Shaping a nanobody against a DUF1877 family protein

The surface this nanobody covers on its target, a DUF1877 family protein from the Terrabacteria group, is a helical patch with a tryptophan set among acidic side chains, bordered by a short strand and a loop. All structures and outcomes here are computed rather than measured, with binding inferred from how favorable each modelled interface looks.

The target: MATLMDLVAGETRDIVLAVSVDDVAGLSDPGRFVAHLPLGAGLDPTWLDLFSEACRIVTGSMEPPDFLDARRELDGGADLGERTIERVDRVWVEAVARVSDREVDRVAGRWIDLLDDEFGELPREEKPWIRELAGDLVTFARSARSAPDVLFAWSI

The starting nanobody: QVQLQESGGGLVQAGGSLRLSCAASGRTDSLVYMGWFRQAPGKEREFVAAVSGSSGSTYYADSVKGRFTISRDNAKNTVFLQMNSLKPEDTAVYYCAGMTSYGFVGNAETYDYWGKGTQVTVSS

This is the structural model for those sequences.
Amino acid sequence: MATLMDLVAGETRDIVLAVSVDDVAGLSDPGRFVAHLPLGAGLDPTWLDLFSEACRIVTGSMEPPDFLDARRELDGGADLGERTIERVDRVWVEAVARVSDREVDRVAGRWIDLLDDEFGELPREEKPWIRELAGDLVTFARSARSAPDVLFAWSI
Amino acid sequence: QVQLQESGGGLVQAGGSLRLSCAASGRTDSLVYMGWFRQAPGKEREFVAAVSGSSGSTYYADSVKGRFTISRDNAKNTVFLQMNSLKPEDTAVYYCAGMTSYGFVGNAETYDYWGKGTQVTVSS
């Protein structure tokens, strides 16, 4: 079972085309897309809802909203076979981008606590990459400010 | 799109050392993690170590922590596993693996590319 998730910042049509032809490696090409975060198998969108909650707890803000509430359908339906493509609301992107460098480690720690509560204690060897991913989510959001669109491509 | 080739396996006496290499070619810029798994006869493939492509952060199974060191070269296309204080229990085929996304580094199912393996045999 492969839950494939990608966050991509760039031109809407270019992202949709790359996903539609299953050009996953091309999503990481900086000449084609502003930013790409490959979230891979074994994760699901609930992880990003918990990340959003961690941001709110640490920053004391009402933003970002849960990721579920920040996803929008594309015009004409974006069901491309095994993958669904959704637009990520700019409110979510901007709120994540505003997490300060000083706050990122605390967000990562709270995110791990929330994940442990939701799914049971994660193995110790898995926690450092989750900390790295928290930083990379913030970096992605900061880069995405300059992009025409931010899309979420996923399948279960 | 990515090819992985292990080298450096062989026969070594208990307490000895061995260094494995894994050369990556193709779309190596797509690799988020590279790592090592091992499989002894009749057992499931188990996680040994991994290294992040971007940060250089390292991850180890408890059974090898303190004895094995994973590292990358400056070009980031080759990964090494320095194995010290080897025990007969370390005898296995060692596989290099590559992962194109974030995910559970200790779970073989998350790795997209695999080498053919190199035999390590530790005699007592």

Numbering runs sequentially along each chain, without an antibody scheme. At the start, the binder's CDR3 loop lays Tyr102 and Phe104 against the target's Trp129 and its hydrophobic neighbors. Tyr33 from CDR1 and Tyr59 from CDR2 also touch that tryptophan, while CDR2 serines hydrogen-bond to target Glu132. Each mutant is built on and compared with the incumbent, the best design so far.

The first mutant changes tyrosine 102 to methionine and glycine 106 to lysine, and is predicted to diminish binding greatly. The binder's Tyr102 lies against target Leu37, Trp129 and Leu133 and hydrogen-bonds to Asp136. Methionine has neither its ring nor its hydroxyl, but the mutant cannot be placed reliably, and either substitution could be responsible.

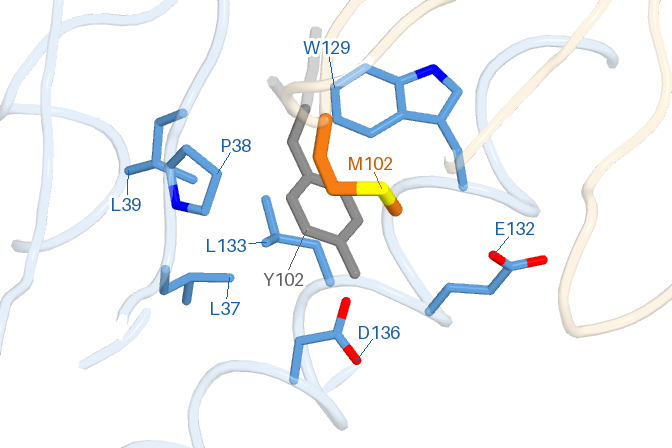
Tyrosine 102 to methionine, with the old side chain gray, the new one orange and target residues, including Trp129 and Asp136, blue. The close-ups each come from a single predicted structure, whose polar contacts are dashed; a bond that most other predictions lack is treated as absent in the text.

With serine 55 to aspartate, the modelled interaction gets weaker. The serine hydrogen-bonds to target Glu132. The mutant's position is uncertain, but replacing a hydrogen-bond donor with a negative charge beside a glutamate plausibly causes repulsion.

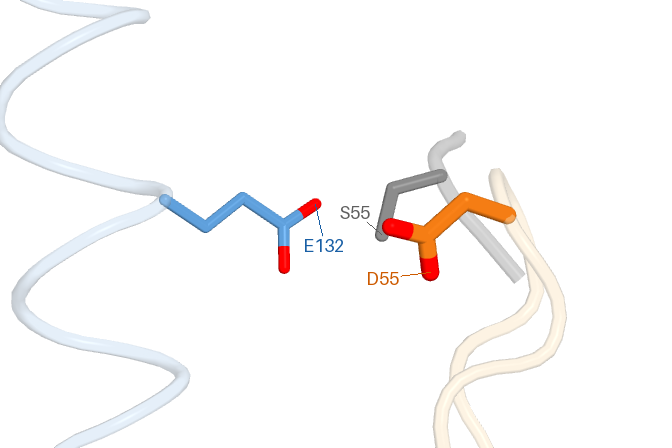
Serine 55 to aspartate beside target Glu132.

Tyrosine 33 to valine with serine 55 to lysine is predicted to destabilize the complex severely. The original residues contact target Trp129 and Glu132, respectively. Lysine might seem suited to a glutamate, but it arrives together with the loss of an aromatic ring, and there is no dependable structure to show what either does.

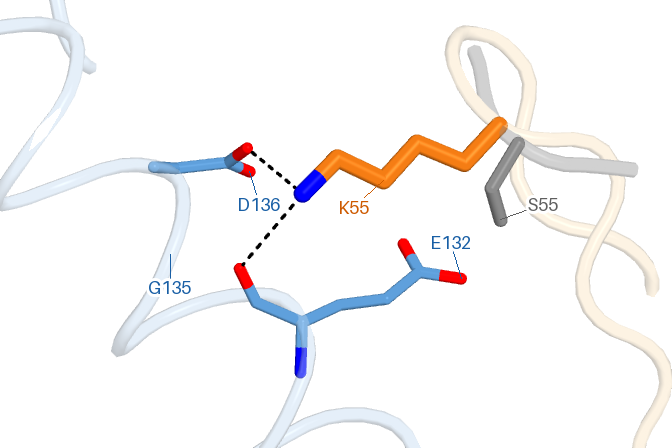
Serine 55 to lysine near target Glu132, Gly135 and Asp136.

Valine 105 to alanine makes the modelled interaction much weaker. The valine touches target Trp129, and its backbone hydrogen-bonds to Glu126. The mutant's binding geometry is unresolved, though the branched side chain may help hold CDR3 in shape. The starting design remains the incumbent.

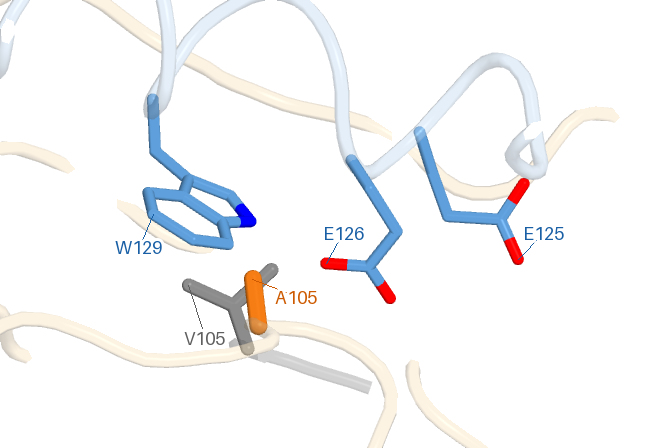
Valine 105 to alanine with target Glu125, Glu126 and Trp129.

Tyrosine 33 to phenylalanine with glycine 106 to serine is predicted to boost binding greatly, and this mutant becomes the incumbent. Phe33 preserves the contact with target Trp129. Ser106 keeps the backbone hydrogen bond to target Glu126 and adds another through its hydroxyl, a good partner for a carboxylate. That is an appealing explanation, although neither substitution is tested alone.

Elsewhere, the binder's Tyr59 shifts its hydrogen bond from target Glu132 to the Trp129 backbone. Binder Tyr102 gains contact with that glutamate, and binder Val105 loses contact with the tryptophan.

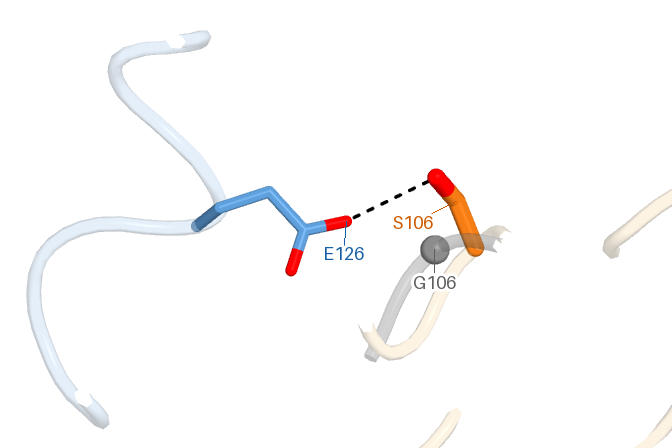
Glycine 106 to serine beside target Glu126.

Alanine 108 to threonine leaves predicted binding essentially unchanged. Neither residue touches the target consistently. A hydrogen bond appears between binder Arg27 and the backbone of target Ala25, without evident benefit, and the substitution is not kept.

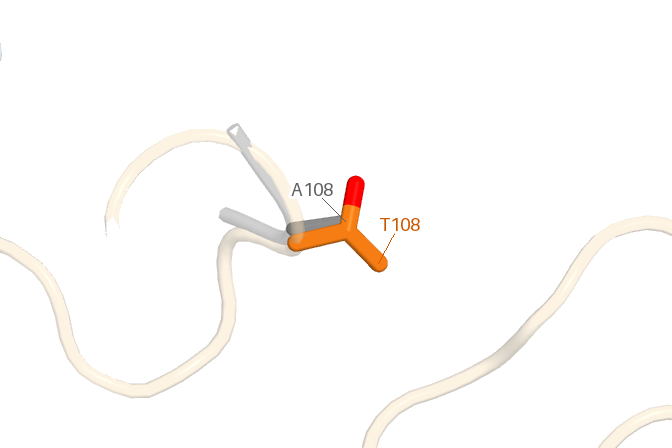
Alanine 108 to threonine, with no target residue near enough to draw.

Valine 105 to alanine, now made in the new incumbent, is predicted to diminish binding sharply. Both residues make the same backbone hydrogen bond to target Glu126, so the contacts do not explain the loss. A role for valine in shaping the loop would fit both this mutant and the earlier one.

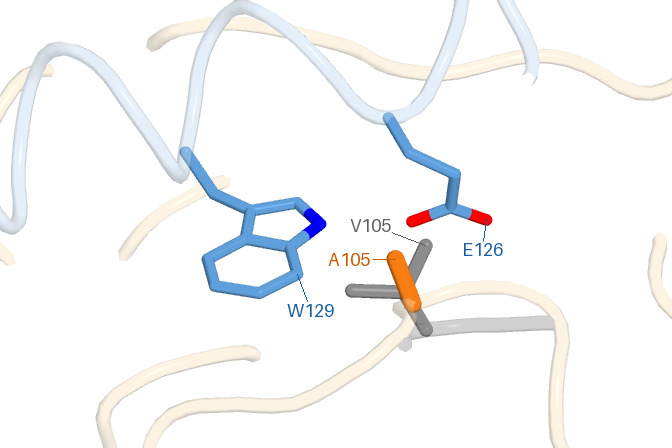
Valine 105 to alanine near target Glu126 and Trp129.

Changing tyrosine 102 to leucine is predicted to destabilize the complex greatly. The tyrosine spans target Leu37, Trp129, Glu132 and Leu133 and hydrogen-bonds to Asp136. No trustworthy arrangement emerges for leucine, which suggests that hydrophobicity alone cannot replace a long, flat side chain with a polar tip.

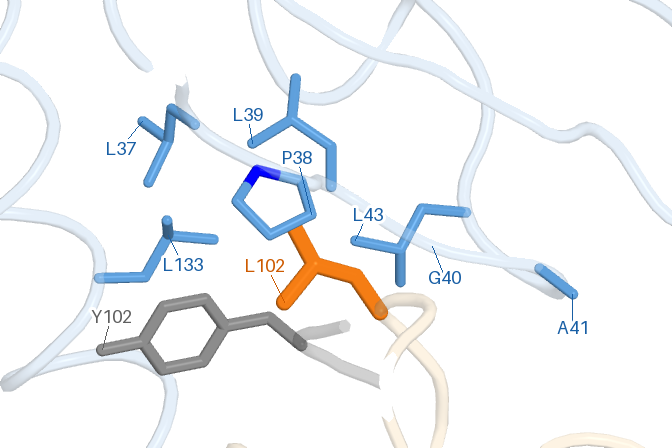
Tyrosine 102 to leucine, overlaid on the earlier design's pose, with target residues including Leu37, Pro38 and Leu133.

With valine 32 to tyrosine, the modelled interaction gets stronger. Valine has no lasting contact with the target, whereas tyrosine reaches its Pro38. Aromatic rings sit well against proline rings, which probably accounts for the gain. Tyr32 is carried forward.

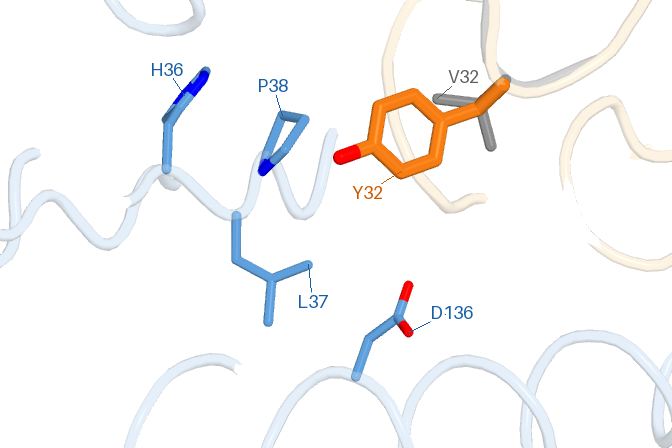
Valine 32 to tyrosine near target His36, Leu37, Pro38 and Asp136.

Serine 30 to threonine, methionine 34 to valine and threonine 100 to asparagine are together predicted to boost binding. Thr30, with its extra methyl group, gains contact with target Ala25. Asn100 grazes target Val24 as well as the Pro38 its predecessor brushes, while position 34 has no regular target contact before or after. The credit cannot be divided, and all three enter the incumbent.

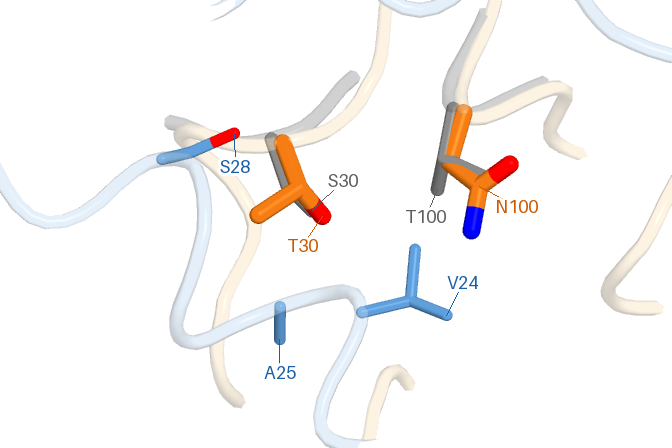
Threonine 100 to asparagine and serine 30 to threonine, with target Val24, Ala25 and Ser28.

Serine 52 to histidine with serine 101 to asparagine makes the modelled interaction weaker. His52 only skims target Glu132, where serine forms a hydrogen bond. Asn101 touches target Pro38 and Gly40 but lacks the bond that Ser101 makes to the Gly40 backbone. Small hydroxyl side chains may simply fit these sites better.

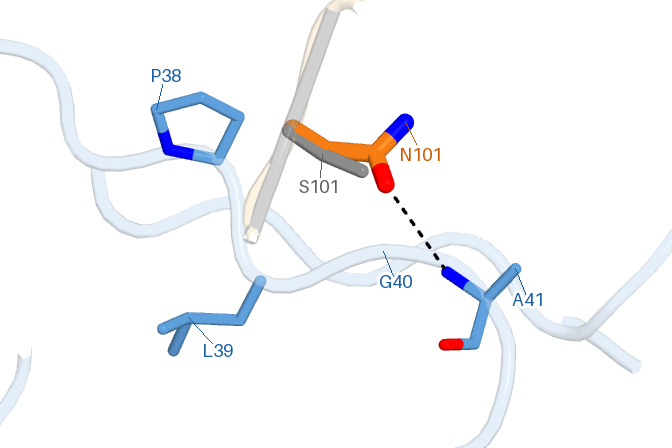
Serine 101 to asparagine alongside target Pro38 through Ala41.

Serine 52 to tyrosine, serine 101 to tyrosine and valine 105 to phenylalanine are predicted to diminish binding greatly. The rings do find partners: Tyr52 meets target Trp129, Tyr101 reaches target Leu4 and Val24 and hydrogen-bonds to Asp6, and Phe105 leans on target Glu125, Glu126 and Trp129. However, binder positions 52, 55 and 57 all lose their hydrogen bonds to target Glu132. Position 101 also loses its bond to target Gly40, and binder Tyr59 leaves target Pro128. The added bulk seems to cost more in polar fit than it returns.

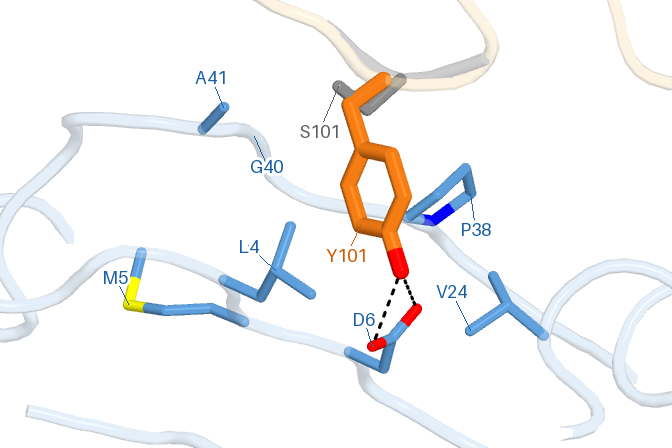
Serine 101 to tyrosine with target residues including Leu4, Asp6, Val24 and Pro38.

Combining threonine 30 to phenylalanine, serine 57 to asparagine and tyrosine 59 to phenylalanine is predicted to destabilize the complex. Phe30 touches target Ser28 as well as Ala25, Asn57 retains the bond to target Glu132, and binder Phe104 gains contact with target Gly42. Phe59 still rests on target Pro128 and Trp129 but cannot hydrogen-bond to the latter's backbone. The missing hydroxyl is a plausible, though unproven, cause.

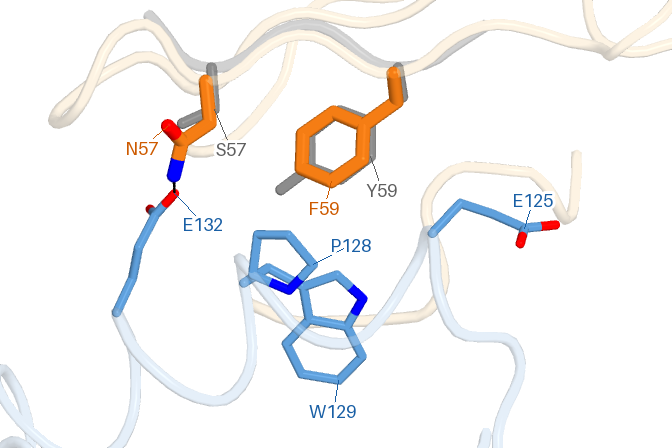
Tyrosine 59 to phenylalanine and serine 57 to asparagine, near target Glu125, Pro128, Trp129 and Glu132.

With phenylalanine 33 to valine, tyrosine 59 to glutamine and serine 101 to asparagine, the modelled interaction gets far weaker. This removes aromatic rings from around target Trp129, along with the hydroxyl that bonds to target Gly40. The new contacts are too uncertain to say which loss matters most.

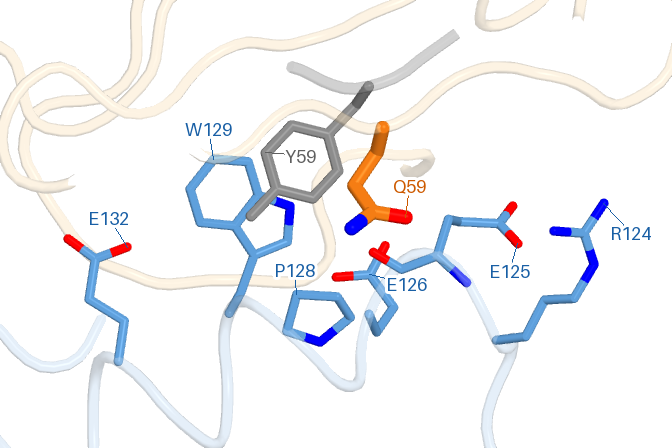
Tyrosine 59 to glutamine with target residues including Pro128, Trp129 and Glu132.

Tyrosine 59 to phenylalanine, tyrosine 102 to glycine and phenylalanine 104 to tyrosine are predicted to destabilize the complex severely. Glycine removes the whole side chain lying between target Leu37 and Asp136, and Tyr104 adds a hydroxyl to a ring that meets target Trp47 and Trp129. No clear binding mode emerges. The earlier leucine mutant makes position 102 a suspect, but the others may contribute.

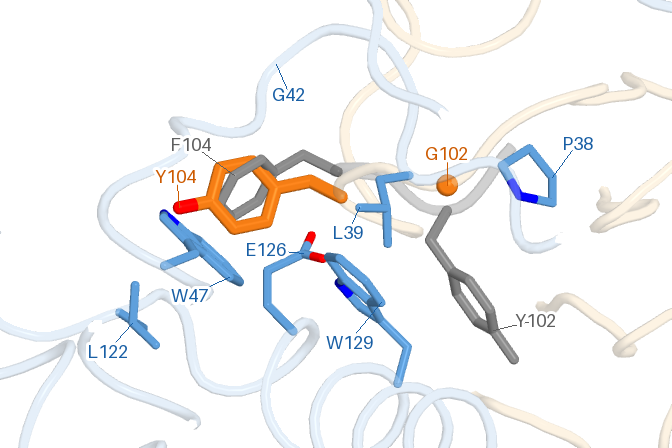
Tyrosine 102 to glycine and phenylalanine 104 to tyrosine, with target residues including Pro38, Trp47 and Trp129.

Tyrosine 32 to glutamate, tyrosine 59 to phenylalanine and serine 101 to valine are predicted to diminish binding steeply. The binder gives up a ring against target Pro38 and the hydroxyls that bond to the target backbone at Trp129 and Gly40. It also brings a negative charge to an acidic surface. Any of these could matter, and the complex cannot be modelled with confidence.

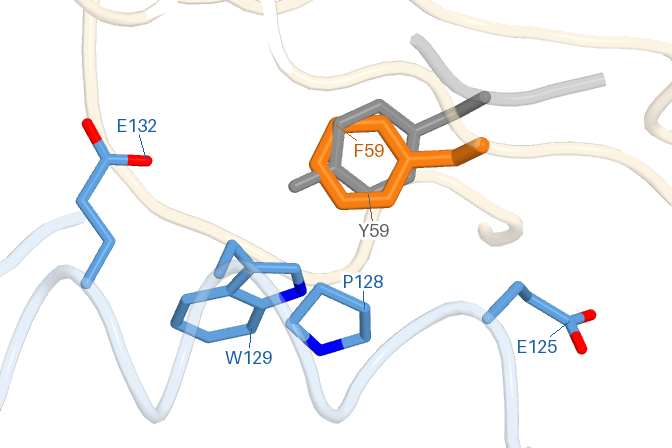
Tyrosine 59 to phenylalanine beside target Glu125, Pro128, Trp129 and Glu132.

Tyrosine 59 to valine with phenylalanine 104 to glutamine makes the modelled interaction much weaker. Both positions let go of target Trp129. Val59 touches target Glu125 and Pro128, while Gln104 loses target Trp47 and bonds to the Gly42 backbone. The binder's Arg27 and Ser57 lose their hydrogen bonds too. Binder Val105 regains the Trp129 contact, and binder Asp62 forms a salt bridge with target Arg124, although the binder's like-charged Lys65 also comes near that arginine. These gains apparently cannot replace the aromatic contacts.

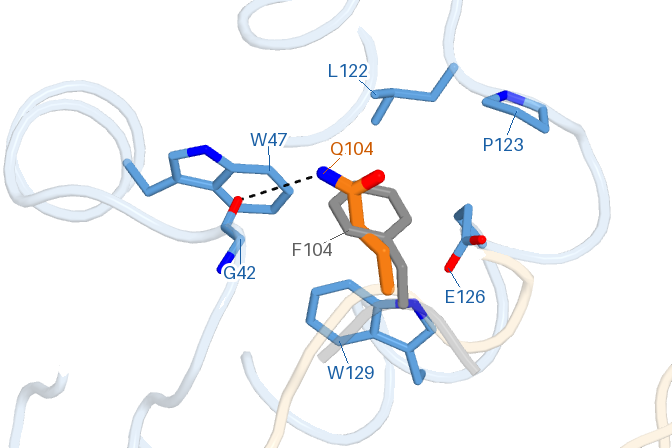
Phenylalanine 104 to glutamine with target residues including Gly42, Trp47, Glu126 and Trp129.

The best design overall is therefore the incumbent carrying Thr30, Tyr32, Phe33, Val34, Asn100 and Ser106. It is predicted to bind far more strongly than the starting nanobody, and its interface is modelled with confidence.

Its sequence: QVQLQESGGGLVQAGGSLRLSCAASGRTDTLYFVGWFRQAPGKEREFVAAVSGSSGSTYYADSVKGRFTISRDNAKNTVFLQMNSLKPEDTAVYYCAGMNSYGFVSNAETYDYWGKGTQVTVSS

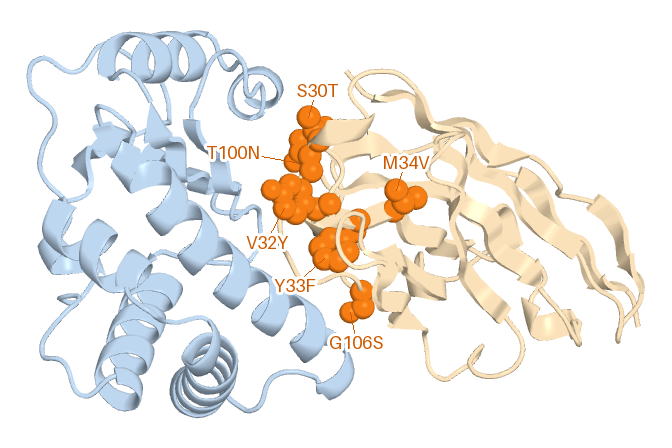
The final complex, with the target pale blue, the binder pale orange and side chains that differ from the start as orange spheres.

Against this target, the predictions favor an aromatic core around its Trp129, supplied by the binder's Phe33, Tyr59, Tyr102 and Phe104. The evidence is most direct for Tyr102, which also reaches target Asp136 and pairs with the target backbone at Pro38 and Gly40. Tyrosine at binder position 32 usefully extends the interface over target Pro38, and position 105 strongly prefers valine to alanine, perhaps for loop shape.

Around that core, the predictions favor small hydrogen-bond donors: binder serines 52, 55 and 57 for target Glu132, Ser106 for target Glu126, and Ser101 for the backbone of target Gly40. Most of these preferences rest on combined substitutions, as does the case for the binder's Thr30, Val34 and Asn100. The changes to avoid, by the same predictions, are placing a negative charge beside target Glu132, stripping rings from the core, and replacing well-placed hydroxyls with bulk that gains contact at the expense of hydrogen bonds.